Interviewer: What surface does this antibody Fv cover?

Designer: A largely hydrophobic helix face and the adjoining loop of an anti-sigma factor NepR domain-containing protein from Bradyrhizobium. All structures and outcomes here are computed, so real binding may differ.

Interviewer: The target sequence is: MNQDDDHELEEMFVGEMTEGYLDGRKEDSPEPSANRSQSYCHGFANGRDDLAKSPRLPAFMLRILAELAIKEDVRKLRAGRLH

The starting design is: VH: QVELVQSGAEVKKPGESLKISCKGSGYTPPEIFIGWVRQAPGKGLEWMGIILVDSSITRYSPSFQGQVTISADKSISTAYLQWSSLKASDTAMYYCATIDGPVPGTFYWGQGTLVTVSS VL: DIALTQPASVSGSPGQSITISCTGTSSDIGDDKSVSWYQQHPGKAPKLMIYDDSARPSGVSNRFSGSKSGNTASLTISGLQAEDEADYYCSSDDDSGEGEVFGGGTKLTVL

Predicted complex (target, then binder):
């Protein structure tokens, strides 16, 4: 596994994070299912916070958690070929 | 309930290395952030950086990037702040601080570690 | 870059109200930033007094109140008491992602 592969996978999970955020901004969206990535779930939680105008953490801490979520999603995808 | 306990005061000479610690307990899982703050004698508070203990992901203030190393040992819930070569200007009180992630508005400080660097 | 400006000192008599200001740019203190206030007695660690502009942690007296208008946050202490004599710091999230930014601090003297 090389750096170019990591970059592409990370960009994919940034996309899932963005999708989660947009869903979390909608009152009607269901809570994420167990099949959703950690990146999606992180974005969803941020969308819920913005909808409620009540951020759960300072922005720089949320960025650290975003990095963690993406790295864990990449690791799981490589290790397990999740589906 | 969150408690941060820092290592004891240090008296050092310029050019010596140093590693001080901050051990946390009582967190509401799952994330443990530990930030470091400097306060030079008679001066204000300065943010140095932060670590997410479980992953060792770190962020440094620009003023401190390359000047110190922040690290962690998740097995003992401990963060570290270290210098490879101390300067007299490193004389300060050093605090660690954390936020209990699920409980908004709770920010806990360690008791401080006084570091004195003098010839 | 980021600077939160506080007065160097303020003073008041027991029983009076005083206000400490904290001024920055819109990127430092604007509507989307959370301001916190810390009290520090000599030789002690800072203590959180106000977060999210105006919220009080459990155990903090309602004599302490926070507010924000435009690019200025304010800490107001009513019914001033001798134990309120301390240094006070405001803080806000750093836009550049480096962490918190602190104001320079204000020494409160109770005369």
């Amino acid at each position: 596994m090389n750096q170019d592969d990591d970059h592409e996978l990370e960009e994919m999970f940034v996309g899932e994070m963005t999708e989660g955020y947009l869903d979390g901004r909608k009152e009607d969206s269901p809570e994420p299912s167990a099949n959703r990535s950690q990146s999606y779930c992180h974005g969803f939680a941020n969308g819920r916070d913005d909808l409620a105008k009540s951020p759960r953490l300072p922005a720089f801490m949320l960025r650290i958690l975003a990095e963690l979520a993406i790295k864990e999603d990449v690791r799981k995808l490589r290790a397990g070929r999740l589906h | 309930q969150v408690e941060l306990v820092q290592s004891g005061a240090e008296v050092k000479k310029p050019g010596e290395s140093l590693k001080i610690s901050c051990k946390g307990s009582g967190y509401t899982p799952p994330e443990i952030f530990i930030g470091w703050v400097r306060q030079a004698p008679g001066k204000g508070l300065e943010w140095m950086g932060i670590i997410l203990v479980d992953s060792s992901i770190t962020r440094y203030s620009p003023s401190f990037q390359g000047q110190v190393t922040i690290s962690a040992d998740k097995s003992i819930s401990t963060a570290y702040l270290q210098w490879s070569s101390l300067k007299a200007s490193d004389t300060a009180m050093y605090y660690c601080a954390t936020i209990d992630g699920p409980v908004p508005g709770t920010f806990y400080w360690g008791q401080g570690t006084l570091v004195t660097v003098s010839s | 870059d980021i600077a939160l400006t506080q007065p160097a000192s303020v003073s008041g008599s027991p029983g009076q109200s005083i206000t400490i200001s904290c001024t920055g740019t819109s990127s430092d203190i604007g509507d989307d930033k959370s301001v916190s206030w810390y009290q520090q007695h000599p030789g002690k660690a800072p203590k959180l007094m106000i977060y999210d502009d105006s919220a009080r942690p459990s155990g903090v007296s309602n004599r302490f109140s926070g507010s924000k208008s435009g690019n200025t946050a304010s800490l107001t202490i009513s019914g001033l008491q001798a134990e309120d004599e301390a240094d006070y710091y405001c803080s806000s999230d750093d836009d550049s992602g480096e962490g918190e930014v602190f104001g320079g601090g204000t020494k409160l003297t109770v005369l």

Designer: Numbering is sequential along each chain. H: and L: mark the binder's heavy and light chains; target residues have no prefix.

Interviewer: The first step is H:P29Y/H:G105W, where neither original residue holds a steady contact. Tell me if it compromises binding.

Designer: It doesn't; predicted binding strengthens greatly, making this the working design. H:W105 lies against R56, L57 and P58 and hydrogen-bonds to the P55 backbone. H:Y29 finds no lasting contact, though the mutations aren't tested separately.

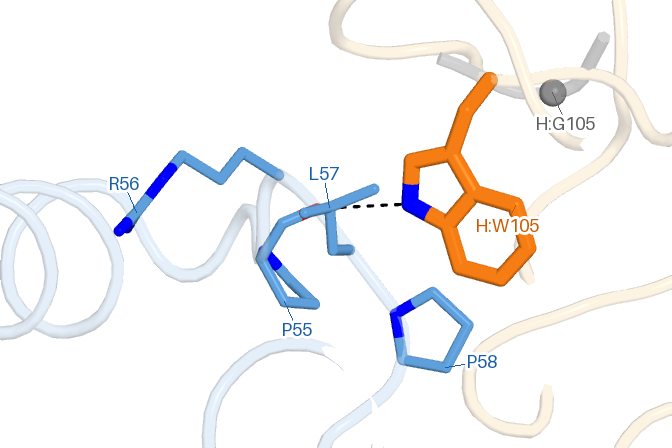
H:G105W beside P55 to P58, with the old residue gray, the new orange and the target blue. Here and below, any dashes link polar atoms that lie close in one sampled model; the text counts only contacts that most of the models share.

Interviewer: H:I50 touches F60 and M61; H:I99 touches L57, P58 and M61. What's the outcome of H:I50T/H:I99P?

Designer: A large predicted reduction. H:T50 loses M61 and H:P99 loses P58, suggesting that smaller side chains underfill this hydrophobic patch.

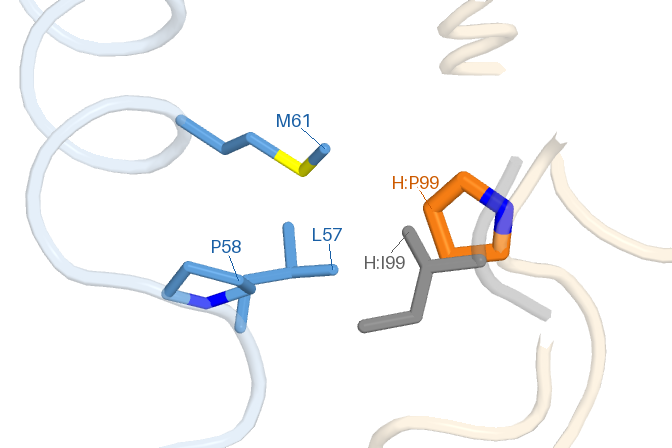
H:I99P beside L57, P58 and M61.

Interviewer: H:I57 meets I64, E67 and L68, while L:D52 meets P55. Should H:I57D/L:D52Y strengthen or weaken binding?

Designer: It's predicted to weaken it sharply. No reliable placement emerges, so repulsion between H:D57 and E67 is only a guess.

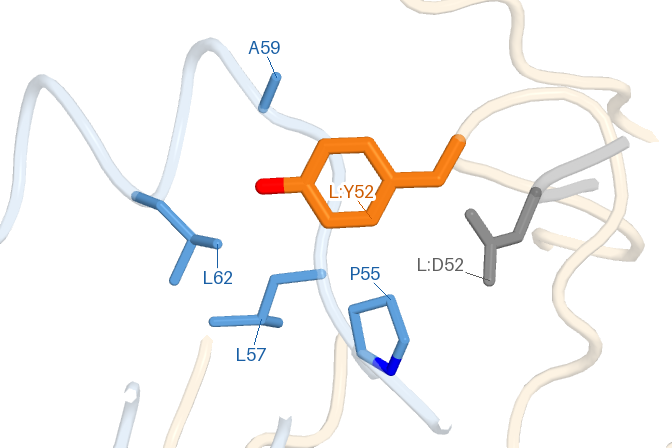
L:D52Y beside P55, L57, A59 and L62.

Interviewer: H:V103 grazes S54, P55 and R56, and L:G99 grazes F60. Does H:V103T/L:G99M hurt?

Designer: Yes, it hurts modelled binding. L:M99 settles on F60 and the L:G97 backbone hydrogen-bonds to R63, but H:W47 loses F60. Methionine may displace a useful contact.

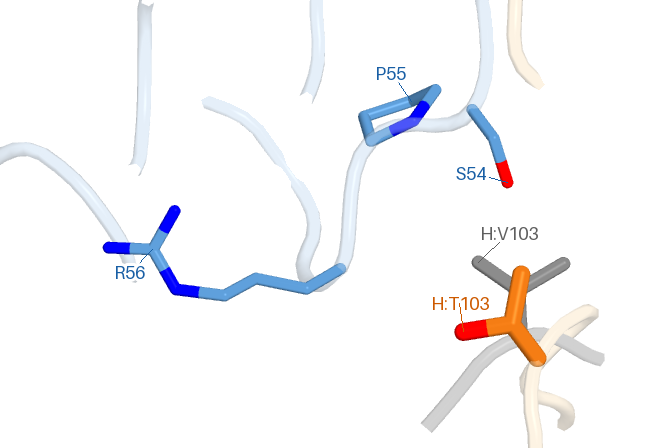
H:V103T beside S54, P55 and R56.

Interviewer: H:I50 covers F60 and M61; H:L52 covers I64, L65 and L68. Would H:I50Q/H:L52W make binding worse or better?

Designer: Much worse, by prediction, with no dependable pose. A polar amide and a bulky ring may fit this hydrophobic face poorly.

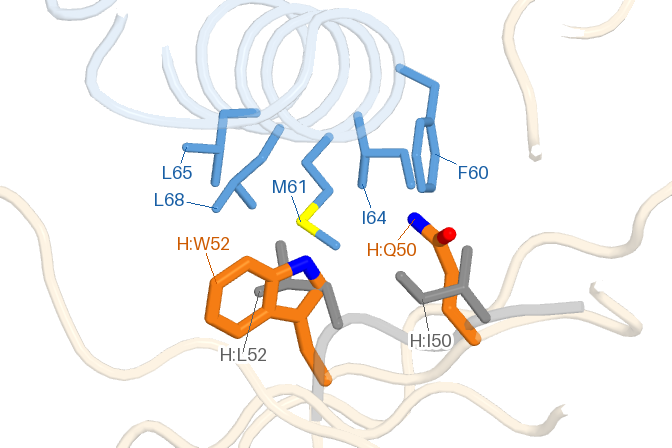
H:I50Q/H:L52W overlaid on the earlier pose, beside F60, M61, I64, L65 and L68.

Interviewer: H:I99R replaces the isoleucine against L57, P58 and M61. Stronger than the working design, or weaker?

Designer: Weaker, as computed. Arginine keeps only L57, and H:W105 loses much of its hold on the loop. A long, charged side chain probably disturbs the neighboring packing.

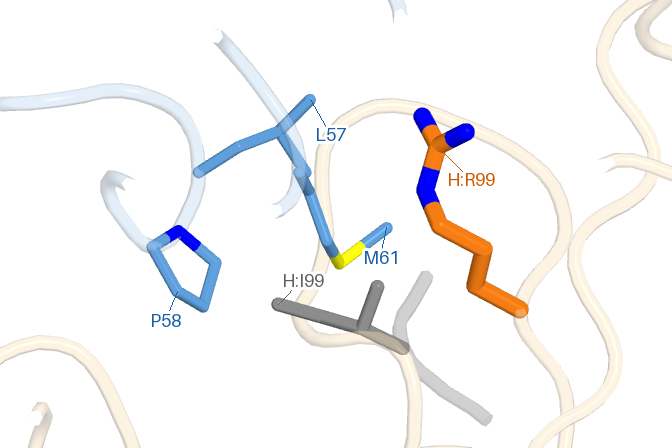
H:I99R beside L57, P58 and M61.

Interviewer: H:I57 rests on I64, E67 and L68. Tell me if H:I57M compromises binding.

Designer: Yes, predicted binding suffers. Methionine misses I64, and H:L52 loses L68, although H:S55 picks it up. Isoleucine's branched shape seems to matter beyond its hydrophobicity.

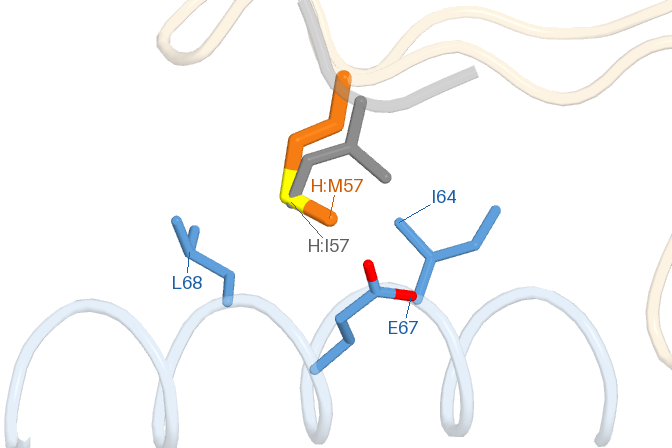
H:I57M beside I64, E67 and L68.

Interviewer: H:L52 spans I64, L65 and L68, while L:G99 brushes F60. What comes of H:L52V/L:G99N?

Designer: A reduction in expected binding. Valine only skims I64, asparagine only skims F60, and H:I57 loses I64. Valine is probably too short, and a new L:G97 bond to R63 doesn't compensate.

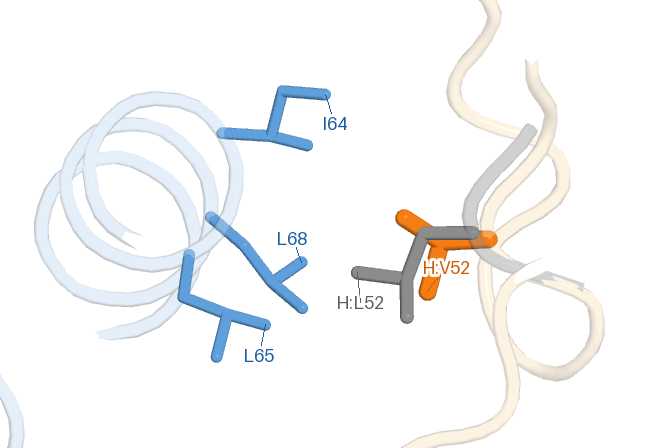
H:L52V beside I64, L65 and L68.

Interviewer: H:E31 lies against L65. Is H:E31Y predicted to strengthen or weaken binding?

Designer: Predicted to strengthen it, so it joins the working design. Tyrosine reaches both L65 and L68, and H:V103 gains R56, though H:L52 gives up L65. An aromatic ring likely suits these leucines better than a carboxylate.

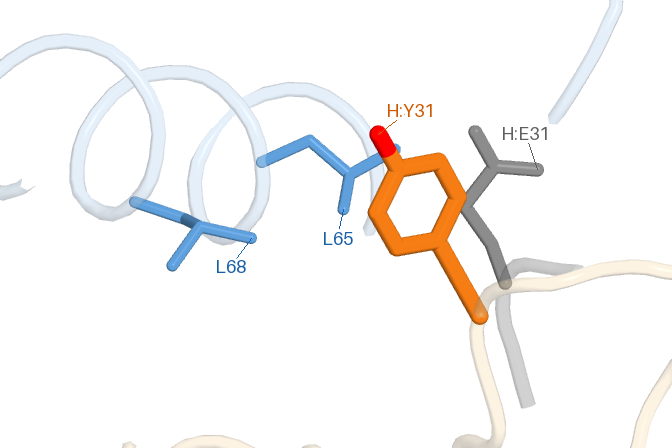
H:E31Y beside L65 and L68.

Interviewer: H:F33 contacts M61, I64 and L65; H:L52 now contacts I64 and L68. Does H:F33V/H:L52I hurt?

Designer: Yes, badly, in the prediction, and the binder's position becomes uncertain. Both replacements are hydrophobic, so size or shape is the likelier problem.

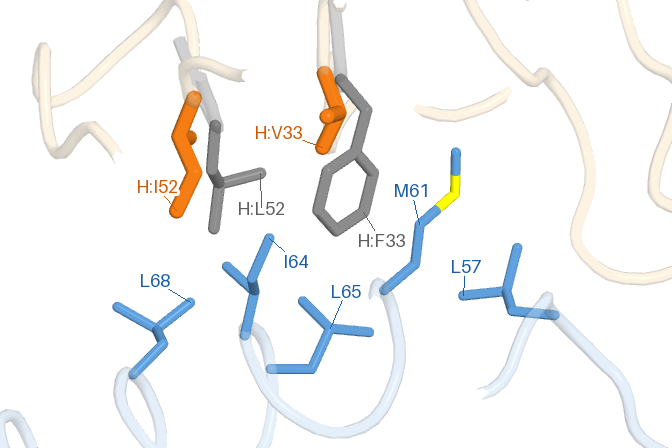
H:F33V/H:L52I overlaid on the earlier pose, beside L57, M61, I64, L65 and L68.

Interviewer: H:W105 covers P55 through P58, hydrogen-bonding to the P55 and R56 backbones; L:G99 hardly reaches F60. Would H:W105L/L:G99I be worse or better?

Designer: Far worse, as modelled. Leucine merely grazes R56 and L57, L:I99 has no stable contact, and the binder shifts, bringing L:Y51 onto P55. Leucine lacks tryptophan's broad ring and side-chain hydrogen-bond donor, which may contribute.

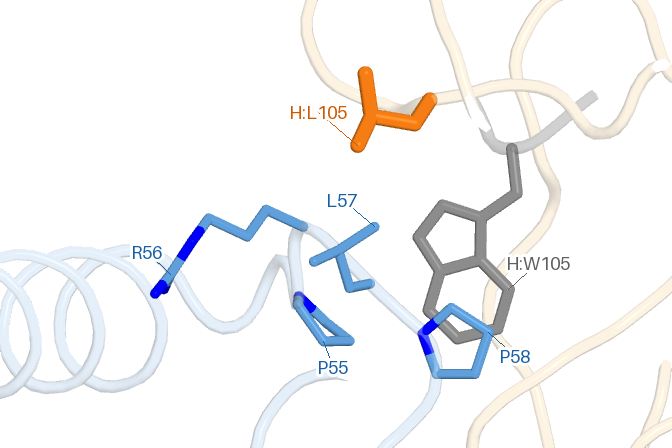
H:W105L beside P55 to P58.

Interviewer: H:V103 now leans on R56. Is the H:V103D variant stronger or weaker?

Designer: Neither; predicted binding is about equivalent, and valine stays. Aspartate makes no persistent contact, even with R56 nearby, so valine's packing apparently adds little.

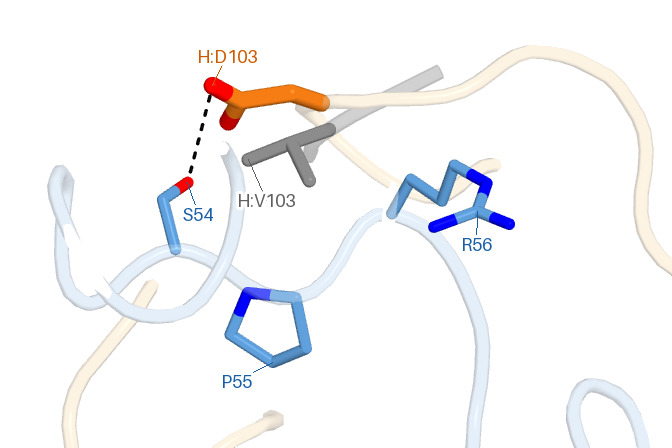
H:V103D beside S54, P55 and R56.

Interviewer: H:F33 sits on M61, I64 and L65, and H:I99 on L57, P58 and M61. Tell me if H:F33M/H:I99L compromises binding.

Designer: Yes, predicted binding falls steeply, leaving no trustworthy contacts to interpret. Perhaps the surface around M61 demands closely matched shapes.

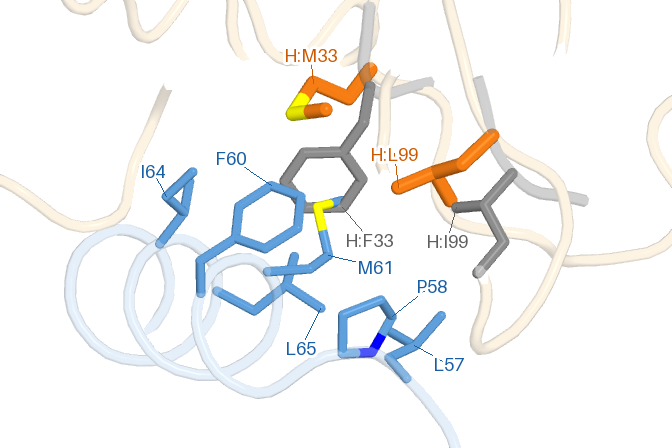
H:F33M/H:I99L beside L57, P58, F60, M61, I64 and L65.

Interviewer: H:V103 touches R56, and L:E100 touches F60. What's the outcome of H:V103T/L:E100I?

Designer: A predicted improvement, and both mutations carry forward. Threonine hydrogen-bonds to the P55 backbone, while isoleucine plausibly gives F60 a more compatible, nonpolar neighbor. R63 trades a salt bridge with L:D93 for a hydrogen bond to the L:G97 backbone, and H:L52 regains L65. Neither mutation earns sole credit; H:V103T also appeared in a losing pair.

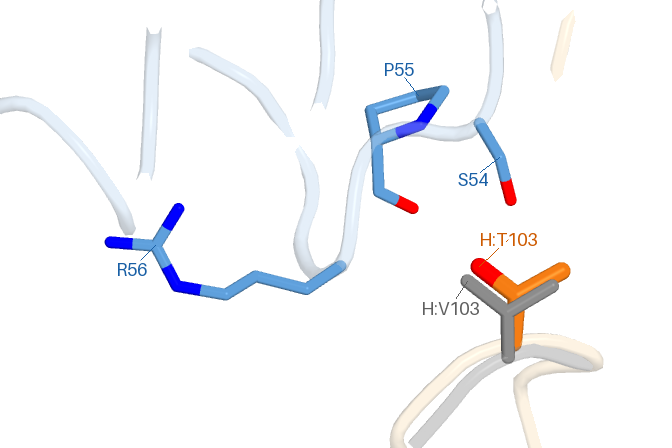
H:V103T beside S54, P55 and R56.

Interviewer: H:Y29 now meets L57, and H:L52 meets I64, L65 and L68. Should H:Y29W/H:L52K strengthen or weaken binding?

Designer: It's expected to weaken it greatly. Tryptophan only brushes R56 and L57, lysine loses I64, and H:Y31, H:I57 and H:T103 shed contacts. Charge on the hydrophobic helix face is one plausible cause.

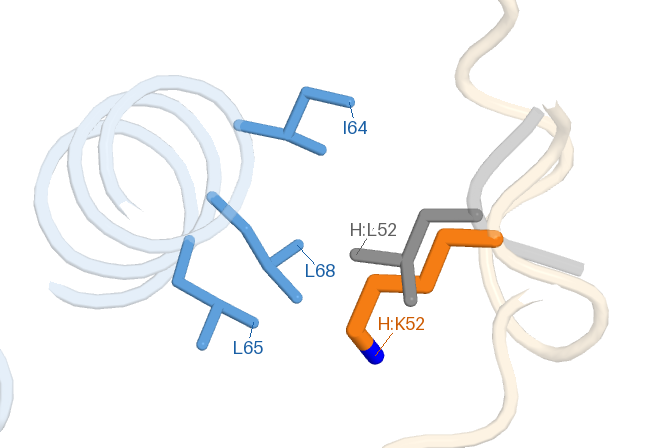
H:L52K beside I64, L65 and L68.

Interviewer: H:W105 bonds to the loop backbone and covers R56, L57 and P58. Does H:W105E hurt?

Designer: Yes, computed binding drops sharply. Glutamate holds no steady contact, and the H:T103 bond to P55 disappears too. This single mutation suggests that tryptophan anchors the loop.

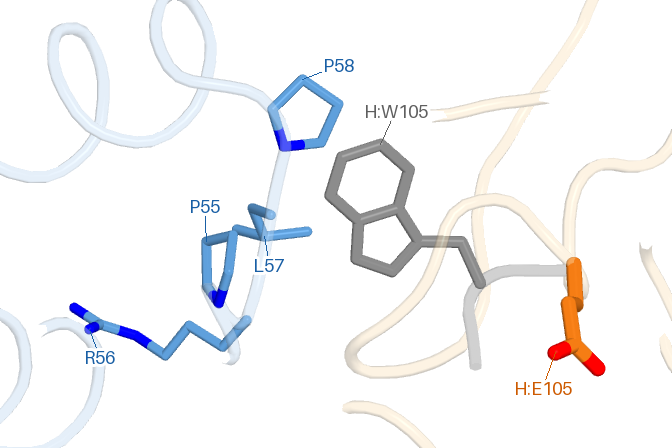
H:W105E beside P55 to P58.

Interviewer: H:F33 covers M61, I64 and L65; H:R59 touches I64 and forms a salt bridge with E67. Would H:F33I/H:R59N be worse or better?

Designer: Much worse, by prediction. Isoleucine retains only L65, and asparagine only I64. Losing both ring and salt bridge probably outweighs new contacts, such as H:Y31 hydrogen-bonding to Q38.

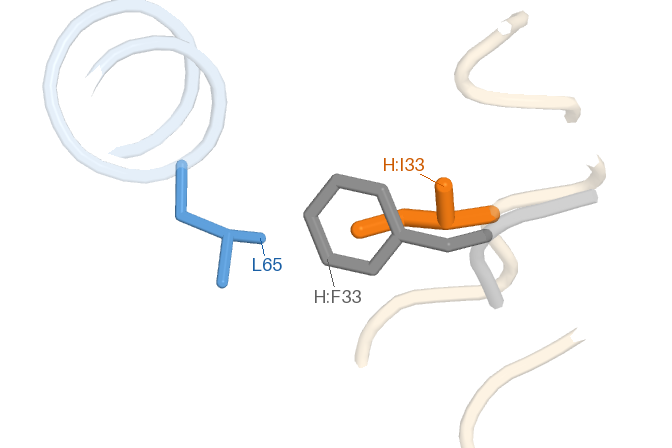
H:F33I beside L65, with the old binder overlaid on the new pose.

Interviewer: L:D52 lightly touches P55, as L:G99 does F60. Is L:D52K/L:G99I stronger or weaker than the working design?

Designer: Weaker, as modelled. Lysine forms a salt bridge with D49, hydrogen-bonds with S54 and lies along the loop. But the binder shifts: H:Y29 loses L57, H:W47 loses F60 and H:L52 loses I64. The polar gains seem not to repay the lost hydrophobic packing.

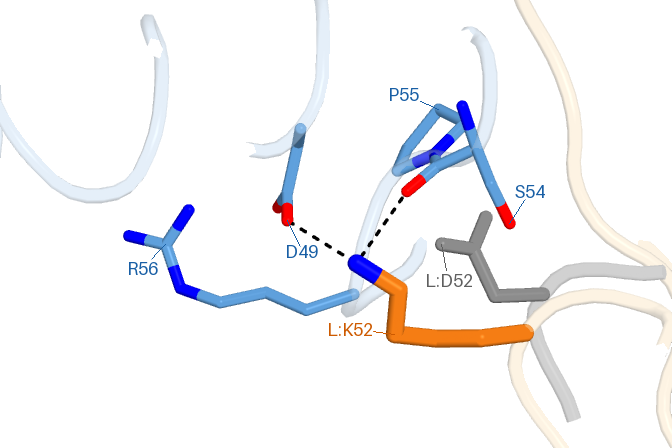
L:D52K beside D49, S54, P55 and R56, with the old binder overlaid on the new pose.

Interviewer: Which design is best overall?

Designer: The one carrying H:P29Y/H:E31Y/H:V103T/H:G105W/L:E100I, predicted to bind far better than the start, with a confidently modelled interface. Its sequence is: VH: QVELVQSGAEVKKPGESLKISCKGSGYTYPYIFIGWVRQAPGKGLEWMGIILVDSSITRYSPSFQGQVTISADKSISTAYLQWSSLKASDTAMYYCATIDGPTPWTFYWGQGTLVTVSS VL: DIALTQPASVSGSPGQSITISCTGTSSDIGDDKSVSWYQQHPGKAPKLMIYDDSARPSGVSNRFSGSKSGNTASLTISGLQAEDEADYYCSSDDDSGEGIVFGGGTKLTVL

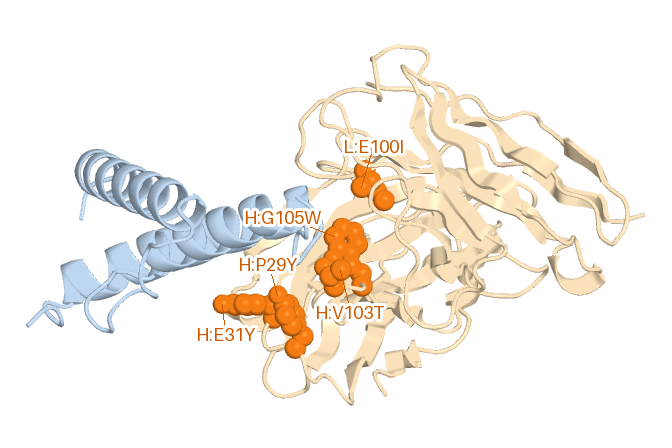
The final complex, with the target pale blue, the binder pale orange and side chains changed from the start as orange spheres.

Interviewer: So what does this target want from a binder?

Designer: On the helix, the predictions favor closely fitted hydrophobic side chains. Aromatic H:Y31 and H:F33, with branched H:L52 and H:I57, cover M61, I64, L65 and L68. H:W47, H:I50 and L:I100 surround F60, while positively charged H:R59 pairs with E67.

On the loop, they favor nonpolar H:I99 against L57 and P58, and the large ring of H:W105, which both packs and bonds to the backbone. H:Y29 adds packing and H:T103 a hydrogen bond, though their separate value is uncertain.

They disfavor charge at H:99 or H:105 and methionine at H:57. Paired mutations also caution against replacing H:F33, H:I50, H:L52 or the small L:G99, and against gaining polar contacts at the expense of hydrophobic fit.